# Side-chain changes in a minibinder against an NlpC family hydrolase

The target is a cell wall-associated NlpC family hydrolase from Gammaproteobacteria: MIGTRWKYTAGVLLLGGLLAGCASAPREPAPVVDARPSAPAAAERSASPAPDHRLQRQAVIEALYAQHDDWAGTPYRLGGASRRGIDCSAFVQTTFASHFDRRLPRSTEGQARVGRPVARTELEAGDLVFFRTGKTRHVGIYVESGQFLHASTSQGVMLSELDNPYWAGNWWTARRP

The starting design is a 63-residue minibinder: PHFTEDEEDLIWFGLFELLEDIYYTKATTAAQIGAVIARFRRKHPELSDDVFEAIVELARRKL

A model of the two together, with the target as the first chain:
């Protein structure tokens, strides 16, 4: 039924990459501001890594919870980039600009190529998590304890669980930007 | 009879959204799934009947 007509050229650039999973509208400048740091303990205190790593991890977690509190319930809108509606890759882009002073690509496909790959078992706060159904790609930001922050296509901005059968069943890859 | 590239993109995105909502609402019975599909149809009046039916057919295959 589907999948036999992949050769046709999309004619409209205005919504380029729009329906290939959280595709972007025309790019807008990212909001500014840096994330404030916070300090968690690392894995093993007696064999601890450098103190800056633990402080940096906690700061990222706190920034992501603050972002969730600020944006929770913002509806999903394909190509959206505002409080009235935002798509998954725009939400990731805005979050990194606002809290981490980092520029990420506008599209999910571009975000899936940044930094280095990370195994699902080695996720840390701030890692990008990606999901795929057919040609649709979705992105969120790992926070902690199996949770990720994202603009859900059905529910808007929320925290979701990686172990949830829907998200686990659509797992694609992860990146450390 | 064949879908354009834009229509195929709508189909795959619509499938992702519909399955996510079915799971989020924990719909498991035919009546519950039908209610989610009906809500999806009302949310997306811009979709042609052919595109909508393709989305539902794919979703039912994955359920």
């Amino acid at each position: 039924m589907i999948g036999t007509r992949w050769k046709y050229t999309a004619g409209v650039l205005l919504l380029g990459g729009l329906l290939a999973g959280c595709a972007s509208a025309p790019r807008e400048p990212a909001p500014v501001v840096d994330a404030r740091p916070s300090a968690p303990a690392a894995a093993e205190r007696s064999a601890s890594p450098a103190p800056d790593h633990r402080l940096q991890r906690q700061a990222v977690i706190e920034a992501l919870y603050a972002q969730h509190d600020d944006w929770a319930g913002t509806p999903y809108r394909l190509g959206g980039a505002s409080r009235r509606g935002i798509d998954c890759s725009a939400f990731v882009q805005t979050t990194f600009a606002s809290h981490f002073d980092r520029r990420l690509p506008r599209s999910t496909e571009g975000q899936a190529r940044v930094g280095r790959p990370v195994a699902r078992t080695e996720l840390e706060a701030g890692d990008l998590v990606f999901f795929r159904t057919g040609k649709t790609r979705h992105v969120g930001i790992y926070v902690e304890s199996g949770q990720f922050l994202h603009a859900s296509t059905s529910q808007g901005v929320m925290l979701s669980e990686l172990d949830n059968p829907y998200w686990a069943g659509n797992w694609w890859t992860a990146r450390r930007p | 009879p064949h879908f354009t590239e834009d229509e195929e993109d709508l189909i795959w995105f619509g499938l992702f959204e519909l399955l996510e909502d079915i799971y989020y609402t924990k719909a498991t019975t035919a009546a519950q799934i039908g209610a989610v599909i009906a809500r999806f149809r009302r949310k997306h009046p811009e979709l042609s009947d052919d595109v909508f039916e393709a989305i539902v057919e794919l979703a039912r295959r994955k359920l």

The binder's first helix lies across target residues Thr133 to His138, the polar loop from Ser152 to Gln155, and the aromatic pair Tyr166 and Trp167. All structures and outcomes are computed rather than measured, with each change judged from its predicted interface. Every variant is compared with the baseline, the best design up to that point.

## The contact face of helix 1

Relative to the starting design, Trp12Asp strengthens the predicted association with the target. The tryptophan rests against target Trp6, Gly134 and Lys135, with its backbone bonded to Thr136. Aspartate gives up Trp6 but hydrogen-bonds to the target's Thr136 side chain and the backbone of Lys135 and Thr136, and the binder shifts. A small acceptor appears to suit this turn better than a bulky ring. The change is carried forward.

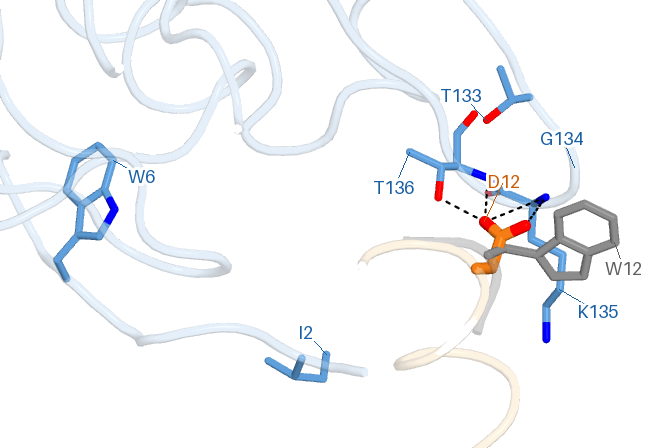
Trp12Asp beside target Trp6, Gly134, Lys135 and Thr136, with the old side chain gray, the new one orange and target residues blue. The close-ups each come from a single predicted structure, whose polar contacts are dashed; only those that persist from model to model count as bonds in the text.

Grafting Glu20Thr + Asp21Asn + Tyr24Gln onto the baseline greatly loosens its modelled grip. In the baseline, binder Glu20 hydrogen-bonds to target Ser152 and Thr153, binder Asp21 bonds to target Gln155, and binder Tyr24 lies against target Gln155 and Met158. The variant cannot be placed reliably. Threonine may be too short to replace the glutamate, but the changes are not separated here.

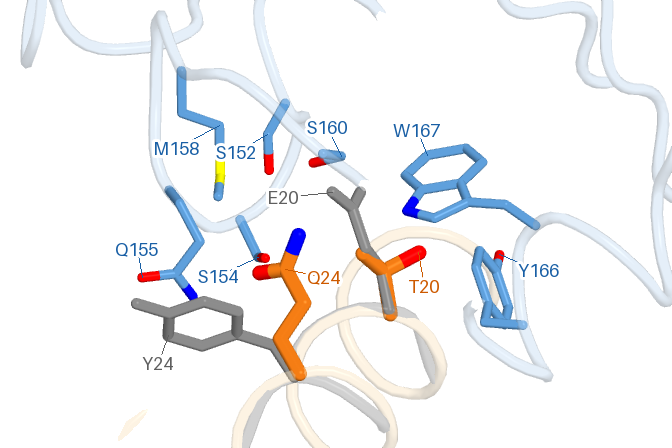
Glu20Thr and Tyr24Gln overlaid on the baseline pose, near target Ser152, Gln155, Met158 and Trp167.

Predicted binding, given Asp21Gly, stays about level. Glycine loses the aspartate's hydrogen bond to target Gln155 and its packing against Ser154, only grazing both in a shifted pose. This side chain seems to contribute little overall, and the baseline stands.

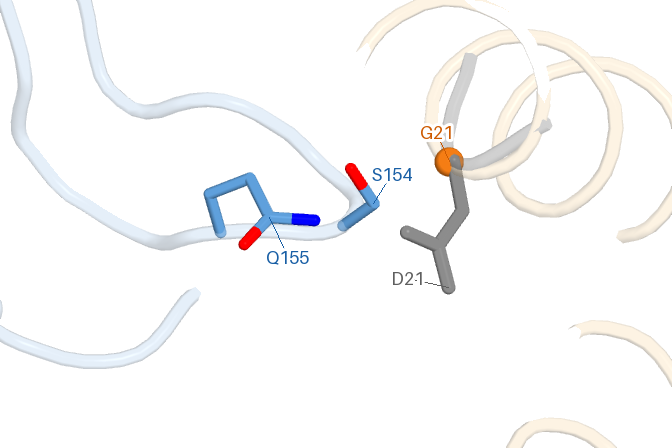
Asp21Gly beside target Ser154 and Gln155.

The binder carrying Tyr24Gln alone outperforms the baseline in computed binding. Where tyrosine leans on target Gln155 and Met158, glutamine hydrogen-bonds to target Ser160 and Trp167 and sits against the tryptophan. As the pose adjusts, the backbone of binder Tyr23 gains a bond to target Asn164, while binder Asp21 loses its bond to target Gln155. The flexible amide probably reaches polar partners that the rigid ring cannot. This variant becomes the baseline.

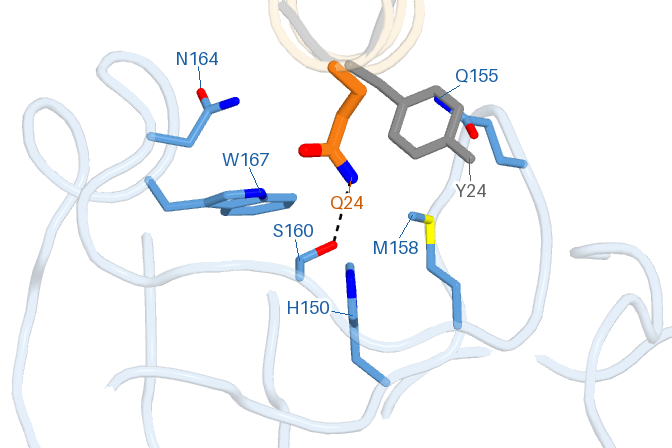
Tyr24Gln near target Gln155, Met158, Ser160 and Trp167, with the old binder overlaid on the new pose.

## Helix 1 and its flanking segments

For the Phe3Met + Leu19Ser + Asp50Gly variant, the interface is predicted to bind far worse. Phe3, in the binder's opening loop, contacts target Trp6, whereas methionine finds no stable partner. Serine at binder position 19 still touches target Tyr166 but offers less nonpolar surface than leucine. Position 50 in helix 3 has no lasting contact either way, though glycine could destabilize that helix. The pose also shifts, breaking a bond from binder Lys43 to the backbone of target Ser154. No single cause is isolated.

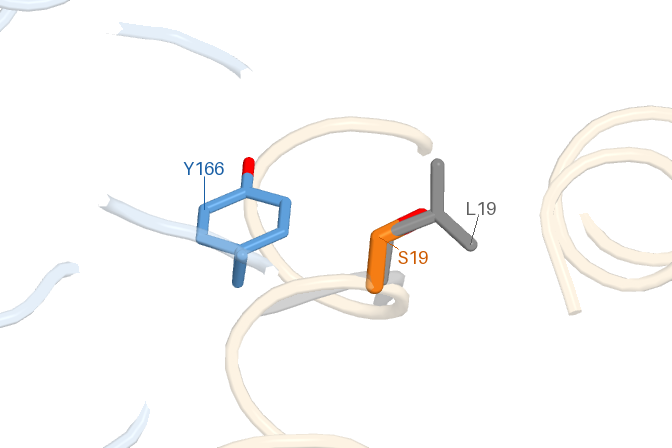
Leu19Ser beside target Tyr166.

Consider Phe3Asn + Lys43Phe + Glu53Asp, which is expected to worsen binding sharply. The binder moves, and its position 3 again loses target Trp6. In helix 2, phenylalanine cannot reproduce the lysine's bond to target Ser154 and only brushes target Thr4 and Tyr8. Binder position 53 has no stable contact before or after. Losing Phe3 is common to this variant and the previous one, which suggests a role without proving it.

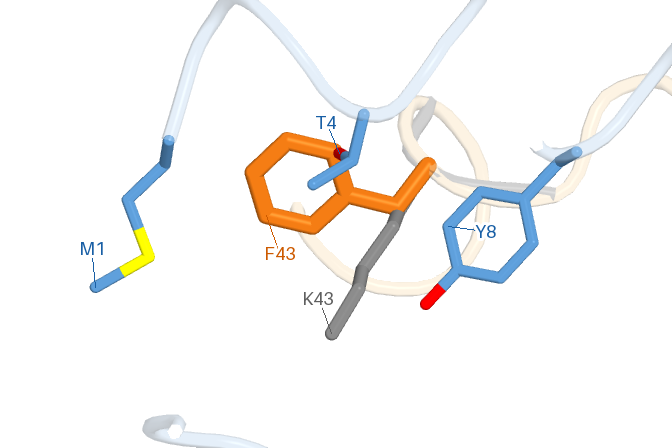
Lys43Phe near target Met1, Thr4 and Tyr8, with the old binder overlaid on the new pose.

Relative to the baseline, Phe13Arg + Asp21Gly + Gln24Glu strengthens the modelled association. In a shifted pose, binder position 13 trades target Ser24, Tyr76 and Thr153 for Leu78. The backbone of binder Gly21 bonds to target Ser154, while binder Lys43 loses its bond there. Binder Glu24 keeps the hydrogen bonds to target Ser160 and Trp167 and now rests against Met158. A carboxylate may accept those bonds more strongly than an amide, but the gain belongs to the set, and all three changes are carried forward.

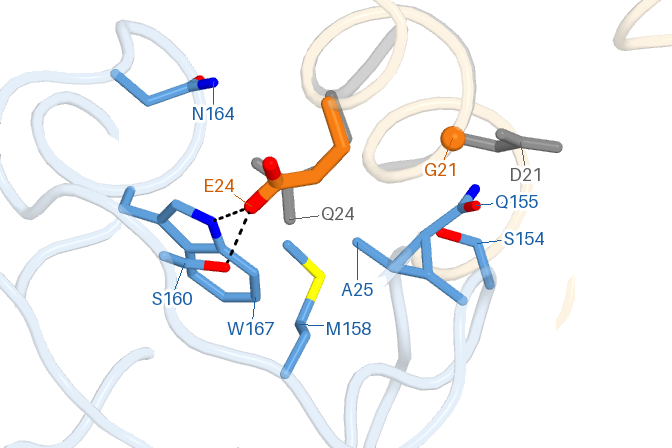
Gln24Glu and Asp21Gly near target Ser154, Met158, Ser160 and Trp167.

## Around the target's Ser152 to Gln155 loop

Grafting Lys43Val onto the baseline leaves its predicted grip essentially unchanged. The lysine now hydrogen-bonds to the backbone of target Thr153, and valine makes no lasting contact. That bond appears dispensable, perhaps because tethering a flexible, solvated lysine costs about as much as it returns. The baseline keeps Lys43.

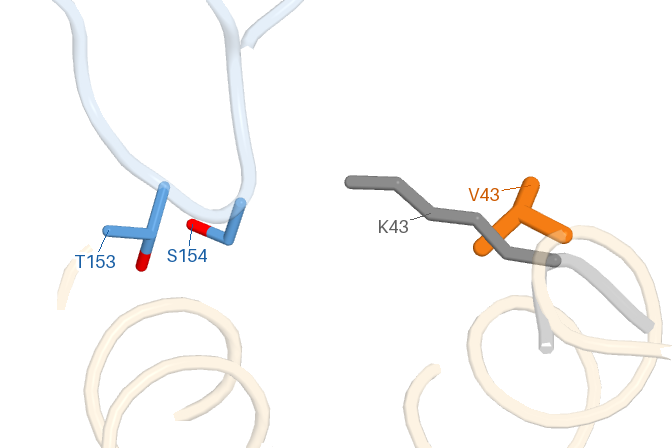
Lys43Val near target Thr153 and Ser154.

Computed binding, given Glu17Ala + Glu24Asp + Lys43Glu, drops steeply, and no dependable pose emerges. Alanine removes most of a side chain that lies against target Thr153 and Ser154. Aspartate may fall short of target Ser160 and Trp167, and glutamate cannot donate the lysine's hydrogen bond. Since valine is tolerated at binder position 43, losing that bond is an unlikely explanation by itself. The shortened side chains and the charge reversal all remain candidates.

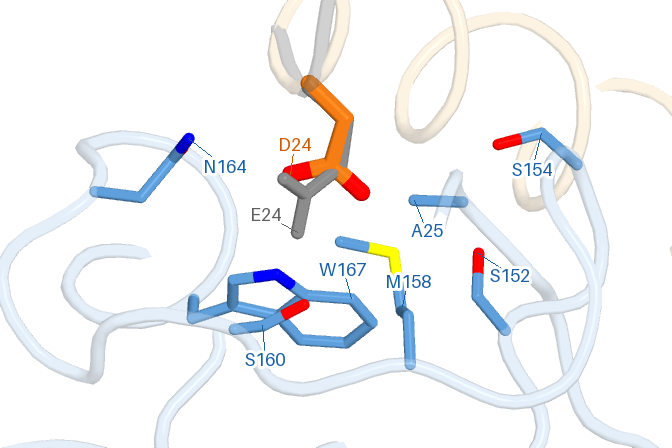
Glu24Asp overlaid on the baseline pose, near target Met158, Ser160 and Trp167.

The binder carrying Glu20Leu falls far below the baseline in predicted binding. Glutamate hydrogen-bonds to target Ser152 and to both the side chain and backbone of Thr153, while lying against Tyr166 and Trp167. Leucine offers nonpolar surface but cannot form these bonds, and the variant has no reliable placement. This single change points to the polar tip of Glu20 as an anchor.

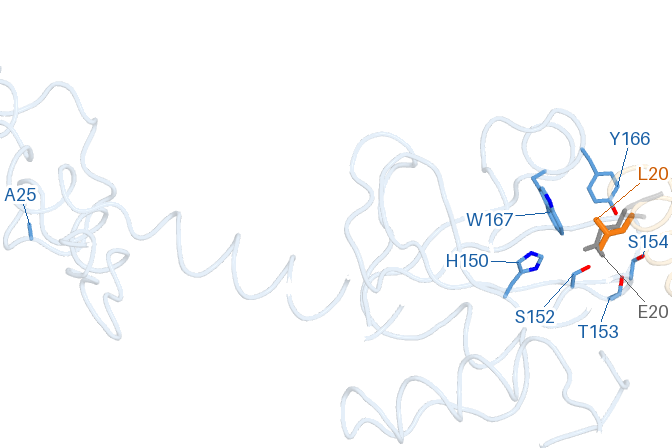
Glu20Leu among target Ser152, Thr153, Tyr166 and Trp167.

For the Lys26Arg variant, the modelled interface binds about the same. Neither residue, in the loop after binder helix 1, holds a stable target contact, although the pose shifts. Preserving the positive charge at an unengaged position plausibly matters little, and the change is not adopted.

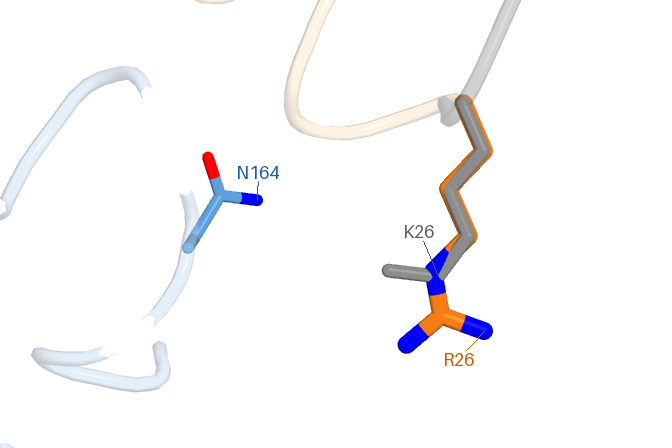
Lys26Arg with target Asn164.

Consider Glu20Arg, which is predicted to worsen binding greatly. The binder no longer has a well-defined position on the target. Arginine is longer than glutamate, opposite in charge and a hydrogen-bond donor, so it probably mismatches a site where the target's Ser152 and Thr153 hydroxyls and Thr153 backbone converge on an acceptor.

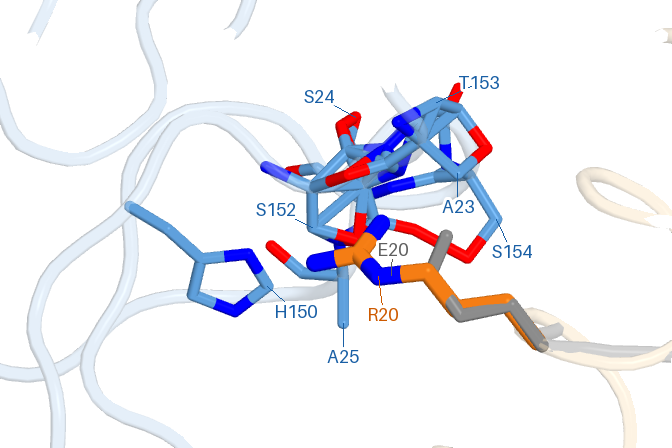
Glu20Arg overlaid on the baseline pose, near target His150, Ser152, Thr153 and Ser154.

## Around the target's Tyr166 and Trp167

Relative to the baseline, Phe16Tyr + Glu20Trp + Tyr23Met severely weakens the computed association. Binder Phe16 normally nestles among target Thr133, Thr136, His138, Thr153, Tyr166 and Trp167, and binder Tyr23 covers target Pro165 and Tyr166. The variant's pose is too uncertain to assign new contacts. Given the single changes at position 20, losing the glutamate could suffice, so little can be concluded about the other two changes.

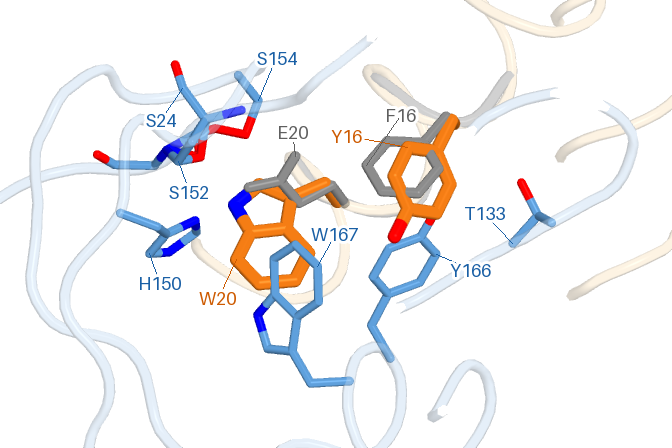
Phe16Tyr and Glu20Trp overlaid on the baseline pose, near target Thr133, Ser152, Tyr166 and Trp167.

Grafting Phe16Ile onto the baseline loosens its predicted grip. Of the pocket surrounding the ring, isoleucine reaches only target Thr133. The binder shifts, its Asp9 loses a salt bridge to target Lys135, and its Asp12 loses the bonds to the target backbone. New contacts, including a salt bridge from binder Lys26 to target Glu161, do not compensate. Hydrophobicity alone seems insufficient without the reach and flat shape of the ring.

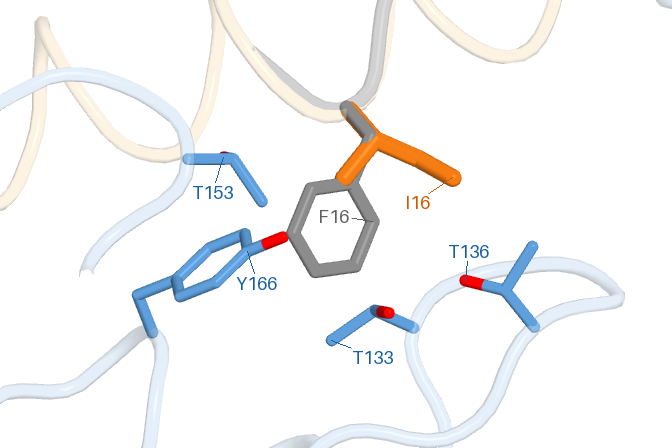
Phe16Ile near target Thr133, Thr136, Thr153 and Tyr166, with the old binder overlaid on the new pose.

Modelled binding, given Glu20Asp, drops sharply. Aspartate keeps the charge, still hydrogen-bonds to target Ser152 and Thr153, and adds bonds to Ser154. It stays against target Trp167 but leaves Tyr166, and the pose shifts. The contacts alone do not explain so large a loss. One possibility is that the shorter side chain reaches the loop only by drawing the helix into a less favorable position.

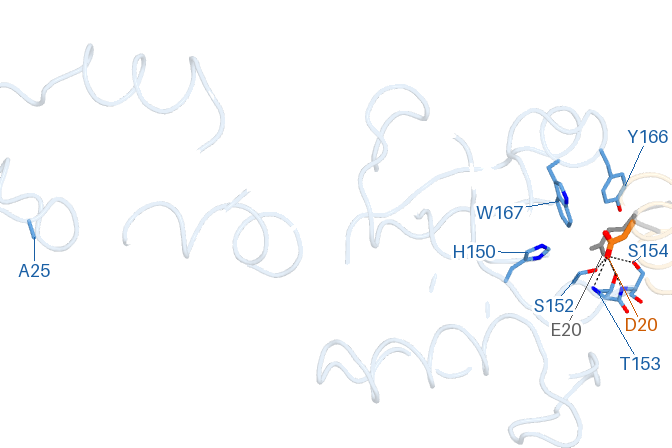
Glu20Asp among target Ser152, Thr153, Ser154, Tyr166 and Trp167.

The binder carrying Asp9Ile + Tyr23His + Thr25Tyr underperforms the baseline in predicted binding. Isoleucine forfeits the salt bridge to target Lys135. Histidine retains the contacts with target Asn164 and Tyr166 but loses Pro165. The new tyrosine settles against target Gln155, which threonine only skims, and target Ser154 bonds to binder Glu20 instead of Gly21. The lost charge pair and reduced ring packing may outweigh the additions, though their effects are not separated.

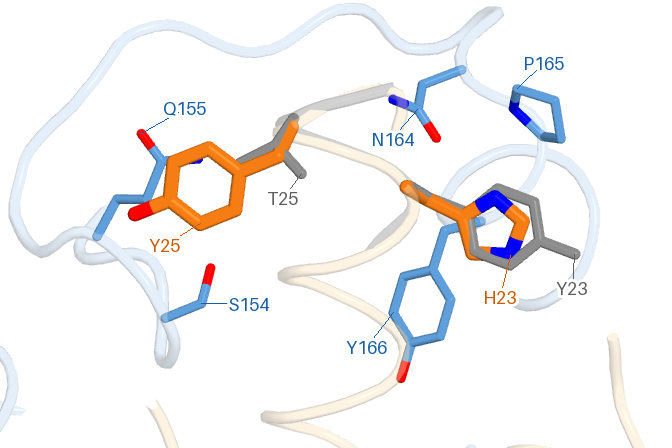
Tyr23His and Thr25Tyr near target Gln155, Asn164, Pro165 and Tyr166, with the old binder overlaid on the new pose.

## The whole interface

The best design carries Trp12Asp + Phe13Arg + Asp21Gly + Tyr24Glu, has a confidently modelled interface, and is predicted to bind far better than the start. Its sequence is: PHFTEDEEDLIDRGLFELLEGIYETKATTAAQIGAVIARFRRKHPELSDDVFEAIVELARRKL

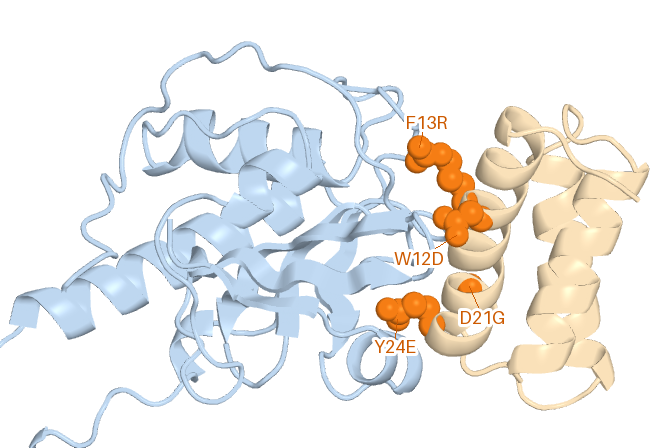
The final complex, with the target pale blue, the binder pale orange and side chains that differ from the start as orange spheres.

The predictions favor a binder helix centered on Phe16 and Glu20. The aromatic ring spans the pocket between target Thr133 and Trp167, while the glutamate has the length and acceptor chemistry to engage target Ser152 and Thr153. On either side, polar residues are preferred to the original aromatics: aspartate at binder position 12 for the backbone of target Lys135 and Thr136, and glutamine or glutamate at binder position 24 for target Ser160 and Trp167.

Support for keeping binder Asp9, Glu17, Leu19 and Tyr23 is less direct because it comes from combined changes, as does that for Arg13. The same applies to Phe3, which is not among the final contacts. Binder positions 21, 26 and 43 tolerate glycine, arginine and valine, respectively. The predictions argue most clearly against replacing Phe16 with a smaller branched residue, and against making Glu20 nonpolar, positive or even one carbon shorter.